# A minibinder against a glyoxalase-family protein, edit by edit

A phenylalanine on a loop, beside a stretch of β-sheet, is the landmark of this site. The target is a glyoxalase/fosfomycin resistance/dioxygenase domain-containing protein from Actinomycetes, and its partner is a 67-residue minibinder. Every structure and binding effect here is computed, with nothing measured.

Target: MQIHPIMYVRDQYAERDFYRLFGFQDAYEGDEFPGFLAVRCGEAIIGLQAASAMQPAYASGLRWQFALTTAQELDEVIATCNRHTLTHRIVTEEGGTRFRTQLVAVESPSGIEVWFEGPNEI

Starting binder: MSRAERRVAELLRKVDRAGSLDEAVALMKQIPDTVAGESPEVRHATARQLQQMLLSALAKGGSVVRN

The predicted pose of the binder on its target:
């Protein structure tokens, strides 16, 4: 069984352009599925559907968390946020003596938080 | 099983056997016409199923970007 998340958003193009800043590539754009886009980063694929009365825009409580491989990738996320004046914050997480990482939480155009998790520093 | 249901099942088997992502998407595009005479609930459920199938096909690799 595989998961294929679909976000119902007011502006799927704004949301797509946001993910493009962080290295996502277009996976689907065409006329076969009206109002629908998809973006890809590695194996992660997210559907972006224009909201309607039948399928209203996403309510609060959703968070994406993407695990980064290198500290350089996290630095690049911070630089992108600063370059584009994106609302963001830096958070440090610790799990006892075995785990410490930094995360960057960024607000997307649809109002959800997107978290980029750096590698374990220990 | 209704005639529309049998035709949708046949198209879905062709999607599963499609040799390319473009062929799969073209076959998926035929399914809304097949259920056009069905209830709003059936049409909506079919559209959701097709979106899931598109995402599953994209997860196998490739992309469909037309602009």
């Amino acid at each position: 069984m595989q998961i294929h998340p679909i976000m119902y958003v007011r502006d799927q193009y704004a949301e797509r352009d946001f993910y493009r800043l962080f290295g996502f590539q277009d996976a689907y754009e065409g006329d076969e599925f009206p109002g629908f886009l998809a973006v890809r980063c590695g194996e992660a694929i997210i559907g972006l559907q224009a909201a309607s009365a039948m399928q209203p825009a996403y309510a609060s409580g959703l968070r994406w968390q993407f695990a980064l491989t290198t500290a350089q990738e996290l630095d690049e996320v911070i630089a992108t946020c600063n370059r584009h004046t994106l609302t963001h914050r830096i958070v440090t997480e610790e799990g006892g003596t075995r785990f410490r990482t930094q995360l960057v939480a960024v607000e997307s155009p649809s109002g959800i938080e997107v978290w980029f998790e750096g590698p374990n520093e220990i | 099983m209704s005639r529309a249901e049998r035709r949708v099942a046949e198209l879905l088997r062709k999607v599963d056997r499609a040799g390319s992502l473009d062929e799969a998407v073209a076959l998926m595009k035929q399914i809304p016409d097949t259920v056009a005479g069905e209830s709003p609930e059936v049409r909506h459920a079919t559209a959701r199923q097709l979106q899931q199938m598109l995402l599953s096909a994209l997860a196998k690799g490739g992309s469909v970007v037309r602009n």

The binder lays helix 3 across the target's Ile6 and Phe36, brings helix 2 against the loop carrying Phe33, and pairs a short strand with the target's Ala27 and Glu29. Each design edits the template, meaning the best binder so far.

## Design 1: p.Val25Ile/p.Ser56Asp/p.Gly62Arg/p.Ser63Arg

The binder's Val25 rests on the target's Glu32, Ser56 grazes His4, the Gly62 backbone hydrogen-bonds to Arg40, and Ser63 meets Ala27. Put simply, these edits are predicted to make the binder stick less tightly. No reliable pose emerges, though two arginines near the target's Arg40 could be repelled.

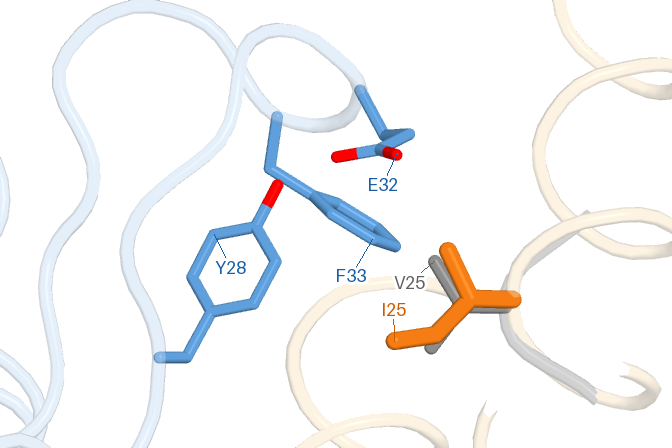
The p.Val25Ile edit, with the old side chain gray, the new one orange, and target Tyr28, Glu32 and Phe33 blue. In every panel, a dashed line is a polar contact in that particular model; the text goes by what most predictions agree on, which may be fewer bonds.

## Design 2: p.Lys29Glu/p.Gly61Gln/p.Val65Leu/p.Arg66Lys

The binder's Lys29 and Arg66 form salt bridges with the target's Asp31 and Glu32, while Gly61 brushes Arg40 and Val65 touches Asp26. The set is worth a look, because it impairs predicted binding. The binder's placement is uncertain, but I suspect the charge reversal beside an acidic loop.

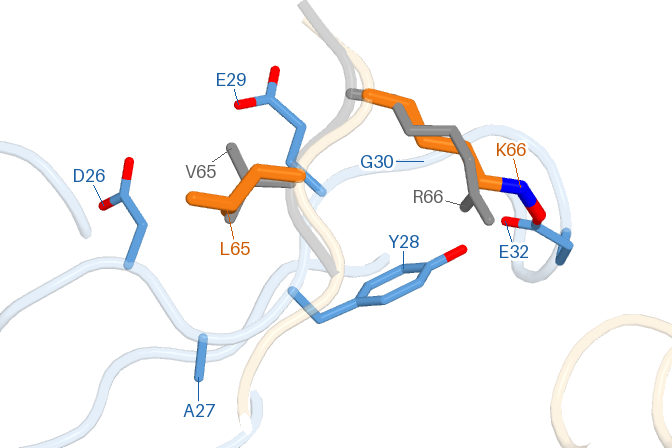
The p.Arg66Lys/p.Val65Leu edits beside target Asp26, Glu29 and Glu32.

## Design 3: p.His44Asn/p.Leu54Tyr/p.Gly62Glu/p.Arg66Asn

The binder's His44 leans on the target's Met54, Leu54 sits among Tyr28, Phe33 and Phe36, Gly62 bonds to Arg40, and Arg66 holds Glu29 and Glu32. I flag this one as probably far looser than the template in the prediction. With no dependable pose, crowding by tyrosine and a lost salt bridge are only guesses.

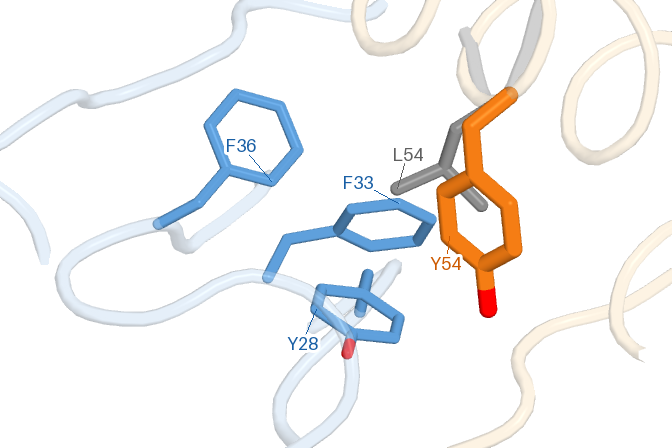
The p.Leu54Tyr edit among target Tyr28, Phe33 and Phe36.

## Design 4: p.His44Thr/p.Gln52Tyr/p.Ala59Trp/p.Gly61Asp

The binder's His44 touches the target's Met54, Gln52 has no lasting partner, and Ala59 and Gly61 skim the region around Arg40. On evaluation, the computed call on binding is strongly unfavorable. The complex is too uncertain to explain why, although tryptophan may be too large here.

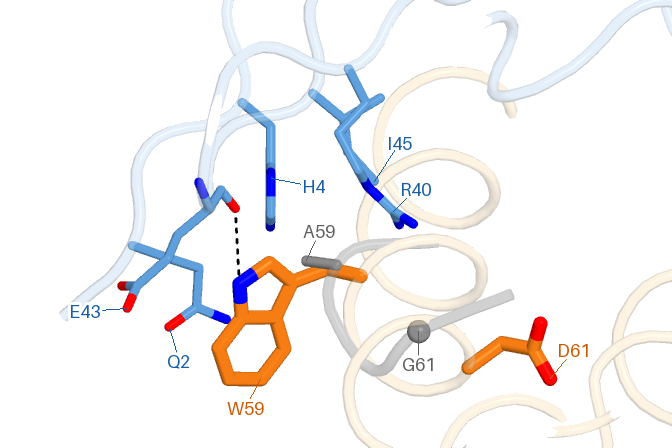
The p.Ala59Trp/p.Gly61Asp edits near target His4, Arg40 and Ile45.

## Design 5: p.Leu58Met/p.Arg66Phe

The binder's Leu58 contacts the target's Ala27 and Arg40, while Arg66 pairs its backbone with Glu29 and its charge with Glu32. Judged against the template, the pair confers greatly diminished predicted binding. There is no trustworthy pose, but phenylalanine cannot supply the salt bridge, which may contribute.

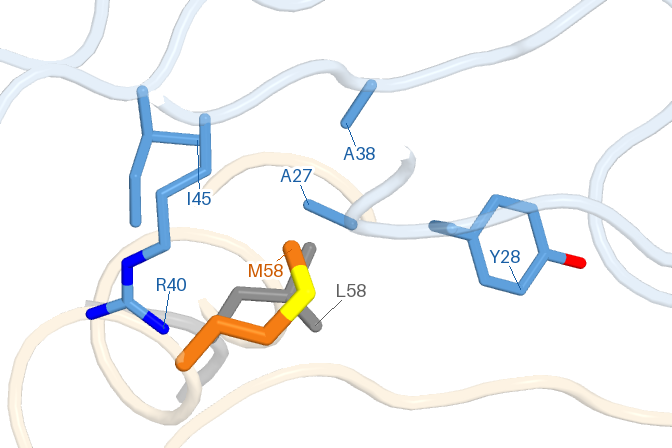
The p.Leu58Met edit near target Ala27, Arg40 and Ile45.

## Design 6: p.Gln51Phe

The binder's Gln51 lies against the target's Ile6 and Phe36 and hydrogen-bonds to Gln49. Put simply, p.Gln51Phe is expected to make the binder stick less tightly. Its new contacts are uncertain. A ring might suit the greasy neighbors, but it gives up the amide, which probably matters here.

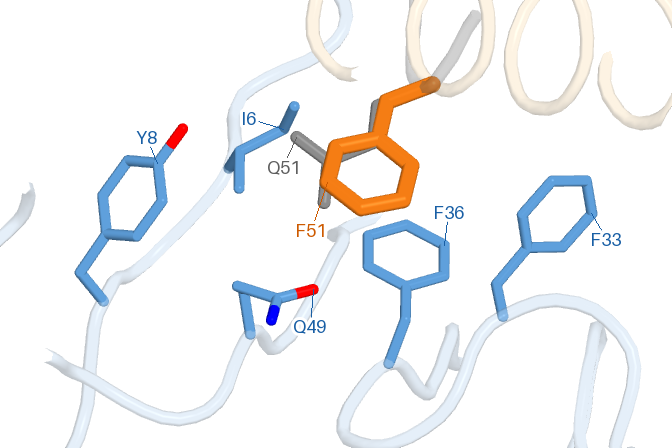
The p.Gln51Phe edit beside target Ile6, Phe36 and Gln49.

## Design 7: p.Val15Ile/p.Asp16Glu

The binder's Val15 and Asp16 are on helix 1, with no persistent target contact. The pair is worth a look, because it hardly moves predicted binding. Both replacements are conservative and stay off the interface, which likely explains it. The starting binder remains the template.

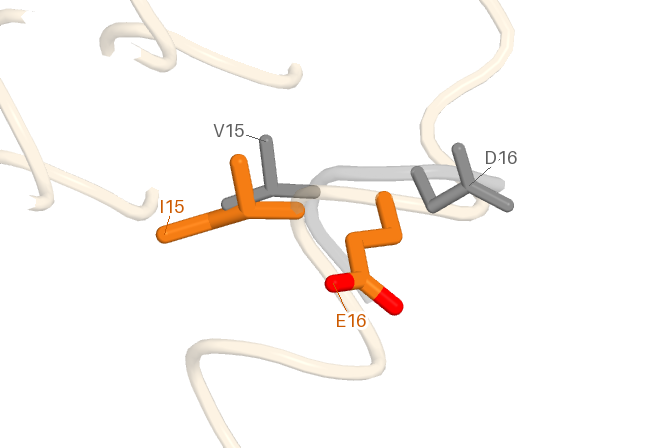
The p.Val15Ile/p.Asp16Glu edits, with no target residue close enough to draw.

## Design 8: p.His44Leu/p.Arg48Gln

Early in helix 3, the binder's His44 rests on the target's Met54 and Arg48 grazes Gln55. I flag this pair as probably tighter in the prediction, and it becomes the template. Leu44 reaches both Met54 and Gln55, while Gln48 brushes the target's Tyr8 and Gln55. Leucine against methionine is a plausible hydrophobic gain, though neither edit is tested alone.

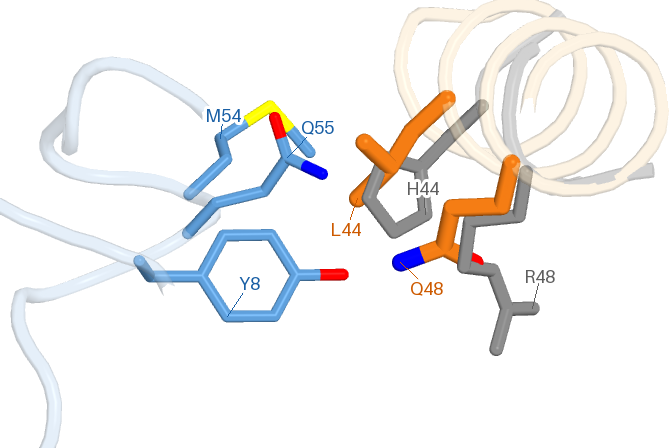
The p.His44Leu/p.Arg48Gln edits beside target Tyr8, Met54 and Gln55.

## Design 9: p.Val65Met

Val65, in the binder's strand, touches the target's Asp26. Evaluated for its effect on binding, the edit gets an unfavorable computed call. Methionine adds contacts with the target's Tyr28 and Glu29, so contacts alone don't explain the loss. Perhaps β-branched valine holds the strand in shape better.

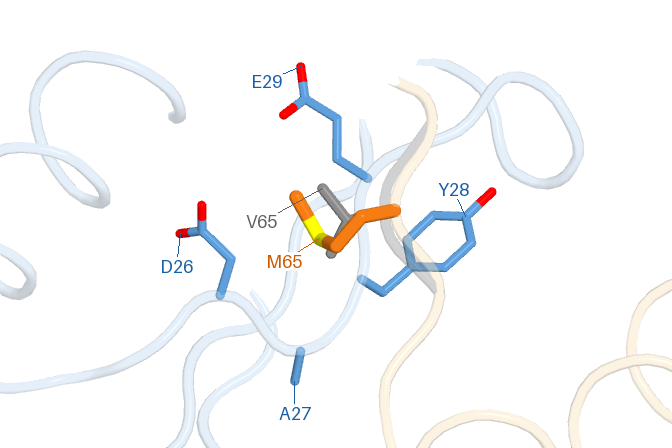
The p.Val65Met edit alongside target Asp26, Tyr28 and Glu29.

## Design 10: p.Leu58Met

The binder's Leu58 sits on the target's Ala27, its backbone bonded to Arg40. Judged against the template, p.Leu58Met confers diminished predicted binding. Methionine keeps both interactions and also reaches the target's Tyr28 and Ile45. I infer that ordering its flexible chain costs more than the reach repays.

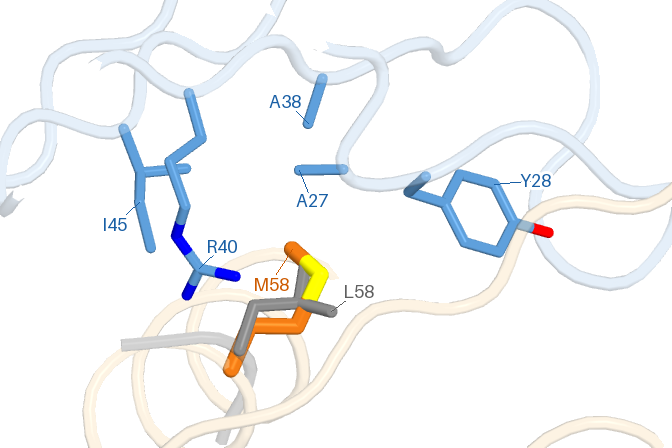
The p.Leu58Met edit among target Ala27, Tyr28, Arg40 and Ile45.

## Design 11: p.Leu12Lys/p.Ser56Ala

The binder's Leu12 is off the interface, and Ser56 only skims the target's His4. Put simply, the binder is predicted to stick much as before, so the template stays. Lys12 finds no partner and Ala56 still skims His4. The salt bridge from binder Lys29 to target Asp31 disappears, suggesting it is dispensable.

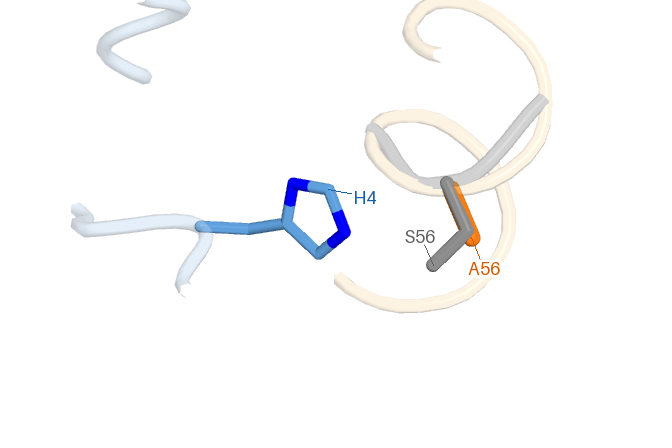
The p.Ser56Ala edit next to target His4.

## Design 12: p.Pro32Leu

Pro32, in the binder's helix 2, makes no sustained target contact. This edit is worth a look, because it greatly improves predicted binding, and it is carried forward. Leu32 settles against the target's Phe33, as does binder Gln51, while binder Leu55 reaches target Gly47. Leucine probably helps bury the aromatic ring, and may steady the helix by restoring a backbone NH. The binder's Lys29 salt bridge is again lost.

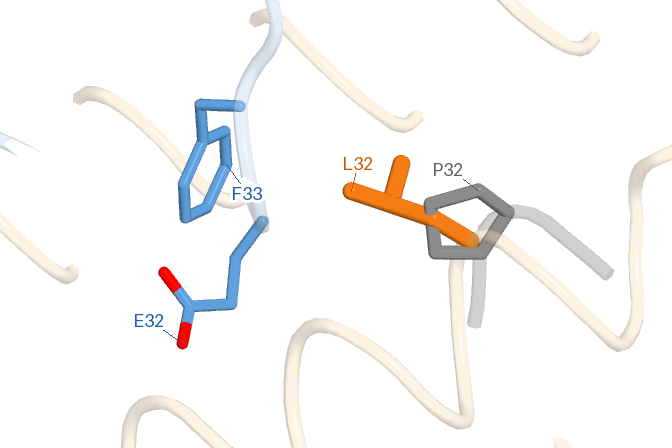
The p.Pro32Leu edit beside target Glu32 and Phe33.

## Design 13: p.Ala47Pro/p.Ser56Ala

The binder's Ala47 grazes the target's Phe33, and in this template Ser56 hydrogen-bonds to His4. I flag the pair as probably looser in the prediction. That bond goes, and binder Pro40 and Leu44 both leave target Met54. Since p.Ser56Ala is tolerated in design 11, I suspect proline distorts helix 3.

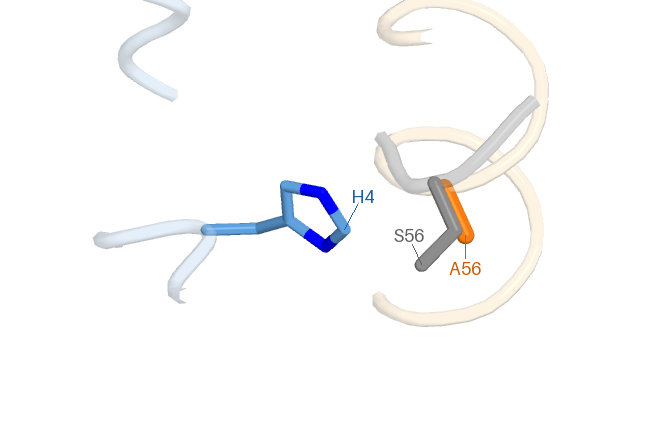
The p.Ser56Ala edit with target His4.

## Design 14: p.Leu58Phe/p.Val65Phe

The binder's Leu58 fits against the target's Ala27 and Ile45, and Val65 against Asp26. On evaluation, the computed call on binding is strongly unfavorable. No convincing pose remains. Both positions also fare worse with methionine, so they may prefer compact, branched side chains.

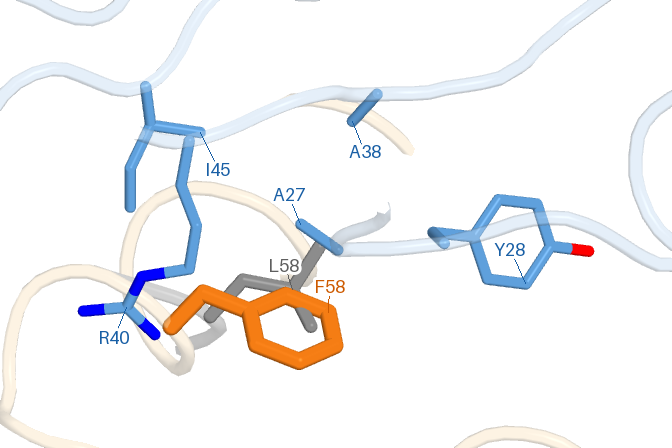
The p.Leu58Phe edit near target Ala27, Ala38 and Ile45.

## Design 15: p.Leu44Gln/p.Leu55Tyr

The binder's Leu44 touches the target's Met54 and Gln55, while Leu55 nests among His4, Ile6, Phe36, Ile45 and Gly47. Judged against the template, the pair confers much weaker predicted binding. Gln44 loses its partners, and binder Leu32 leaves target Phe33. Tyr55 keeps the same neighbors but may wedge the helix outward, so either edit could be responsible.

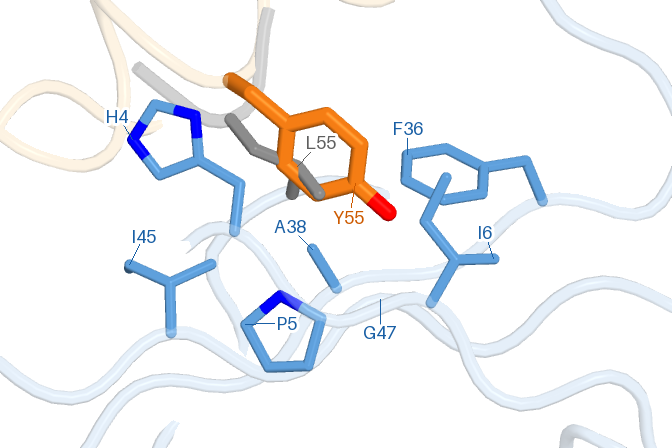
The p.Leu55Tyr edit among target His4, Ile6, Phe36 and Ile45.

## Design 16: p.Leu44His/p.Gln51Arg/p.Val64Pro/p.Arg66Ser

The binder's Leu44 meets the target's Met54, Gln51 spans Ile6 to Gln49, and Val64 and Arg66 pair with the target's strand. Put simply, this binder is predicted to stick far less tightly. His44 keeps its contacts, and Arg51 holds Gln49 but loses Ile6. Pro64 and Ser66 both disengage. Proline has no backbone NH to donate, so broken strand pairing is a likely contributor.

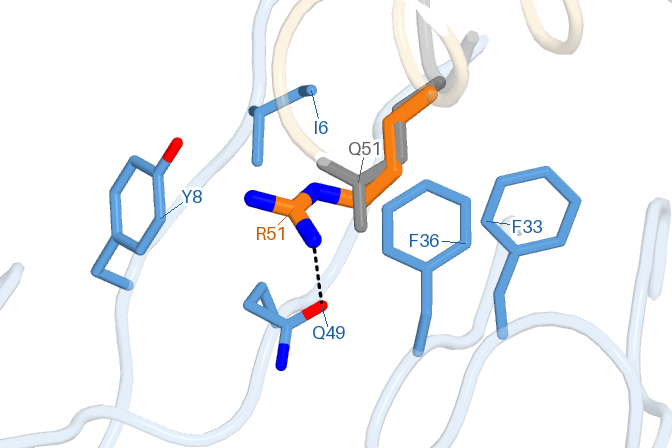
The p.Gln51Arg edit beside target Ile6, Phe33, Phe36 and Gln49.

## Design 17: p.Asp16Glu/p.Ala47Thr/p.Ser56Ala/p.Ala59Leu

The binder's Asp16 is off the interface, Ala47 brushes the target's Phe33, and Ser56 and Ala59 both contact His4. The set is worth a look, because it improves predicted binding, and all four edits enter the template. Leu59 now lies against the target's Glu43 and Ile45, while the other three touch little or nothing. Its added burial may outweigh the hydrogen bonds lost at binder positions 56 and 62, but no design isolates it.

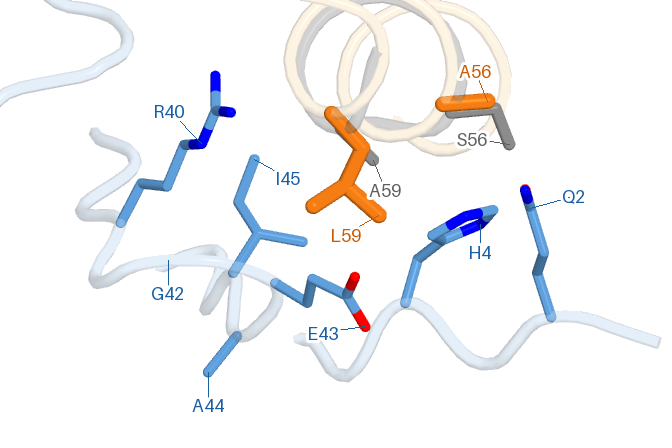
The p.Ala59Leu/p.Ser56Ala edits near target His4, Glu43 and Ile45.

## Design 18: p.Gln51Thr

The binder's Gln51 touches the target's Ile6, Phe33 and Phe36 and bonds to Gln49. I flag p.Gln51Thr as probably far looser in the prediction. Threonine keeps Ile6 and Phe36 but loses Phe33 and Gln49. Taken with phenylalanine and arginine, this suggests the position needs both glutamine's length and its neutral, polar tip.

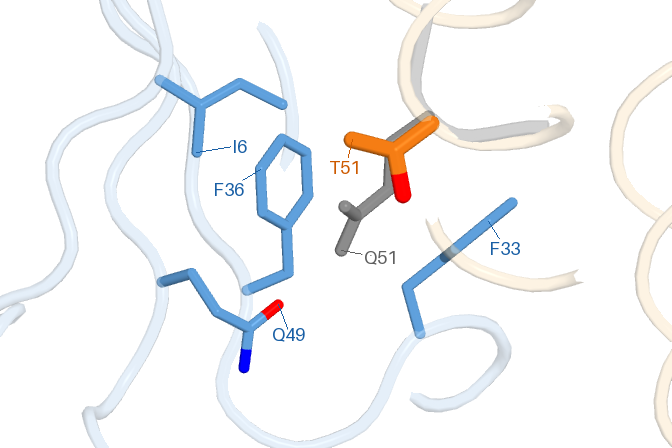
The p.Gln51Thr edit among target Ile6, Phe33, Phe36 and Gln49.

## Design 19: p.Leu55Met

The binder's Leu55 occupies the hollow around the target's Ile6, Phe36 and Ile45. Evaluated for binding, the edit gets an unfavorable computed call. Methionine keeps those neighbors and adds target Ile46, but the binder's Gln51, Gln52 and Leu59 lose interactions with the target's Ile6, His4 backbone and Glu43, respectively. As with tyrosine, a longer side chain may unseat the helix.

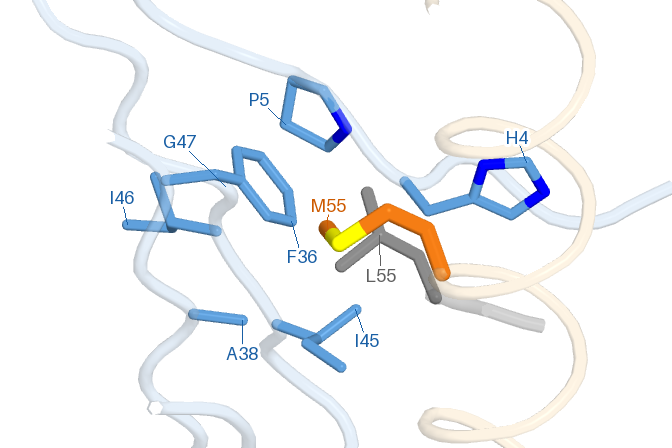
The p.Leu55Met edit near target His4, Phe36, Ile45 and Ile46.

## What this target wants from a binder

The best predicted binder is design 17, which ranks far above the start and carries p.Asp16Glu/p.Pro32Leu/p.His44Leu/p.Ala47Thr/p.Arg48Gln/p.Ser56Ala/p.Ala59Leu. Its interface is modelled with confidence.

Final binder: MSRAERRVAELLRKVERAGSLDEAVALMKQILDTVAGESPEVRLATTQQLQQMLLAALLKGGSVVRN

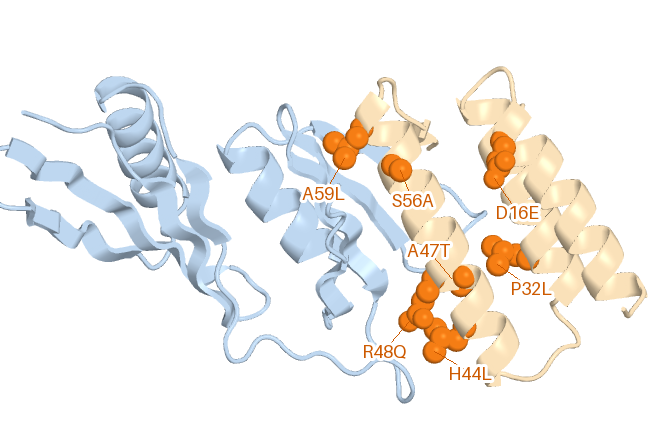
The whole final complex, with the target pale blue, the binder pale orange, and side chains that differ from the start as orange spheres.

The predictions favor a hydrophobic collar around the target's Phe33, built from the binder's Met28, Leu32, Leu50 and Leu54, with Leu32 the one gain traced to a single edit. Along helix 3 they favor leucines at 55 and 58, and glutamine at 51 to reach the target's Gln49. Leucines at 44 and 59 appear to extend this surface, though each arrives with other edits. The binder's strand does best with Val64 and Arg66 paired to the target backbone, Val65 between them, and the arginine facing target Glu32.

They disfavor methionine or aromatic replacements at binder positions 55, 58 and 65, even where these add contacts, and every replacement tried for Gln51. Combined edits also argue, less directly, against new prolines in helix 3 or the strand, charges at binder Gly61 and Gly62, and giving up Arg66.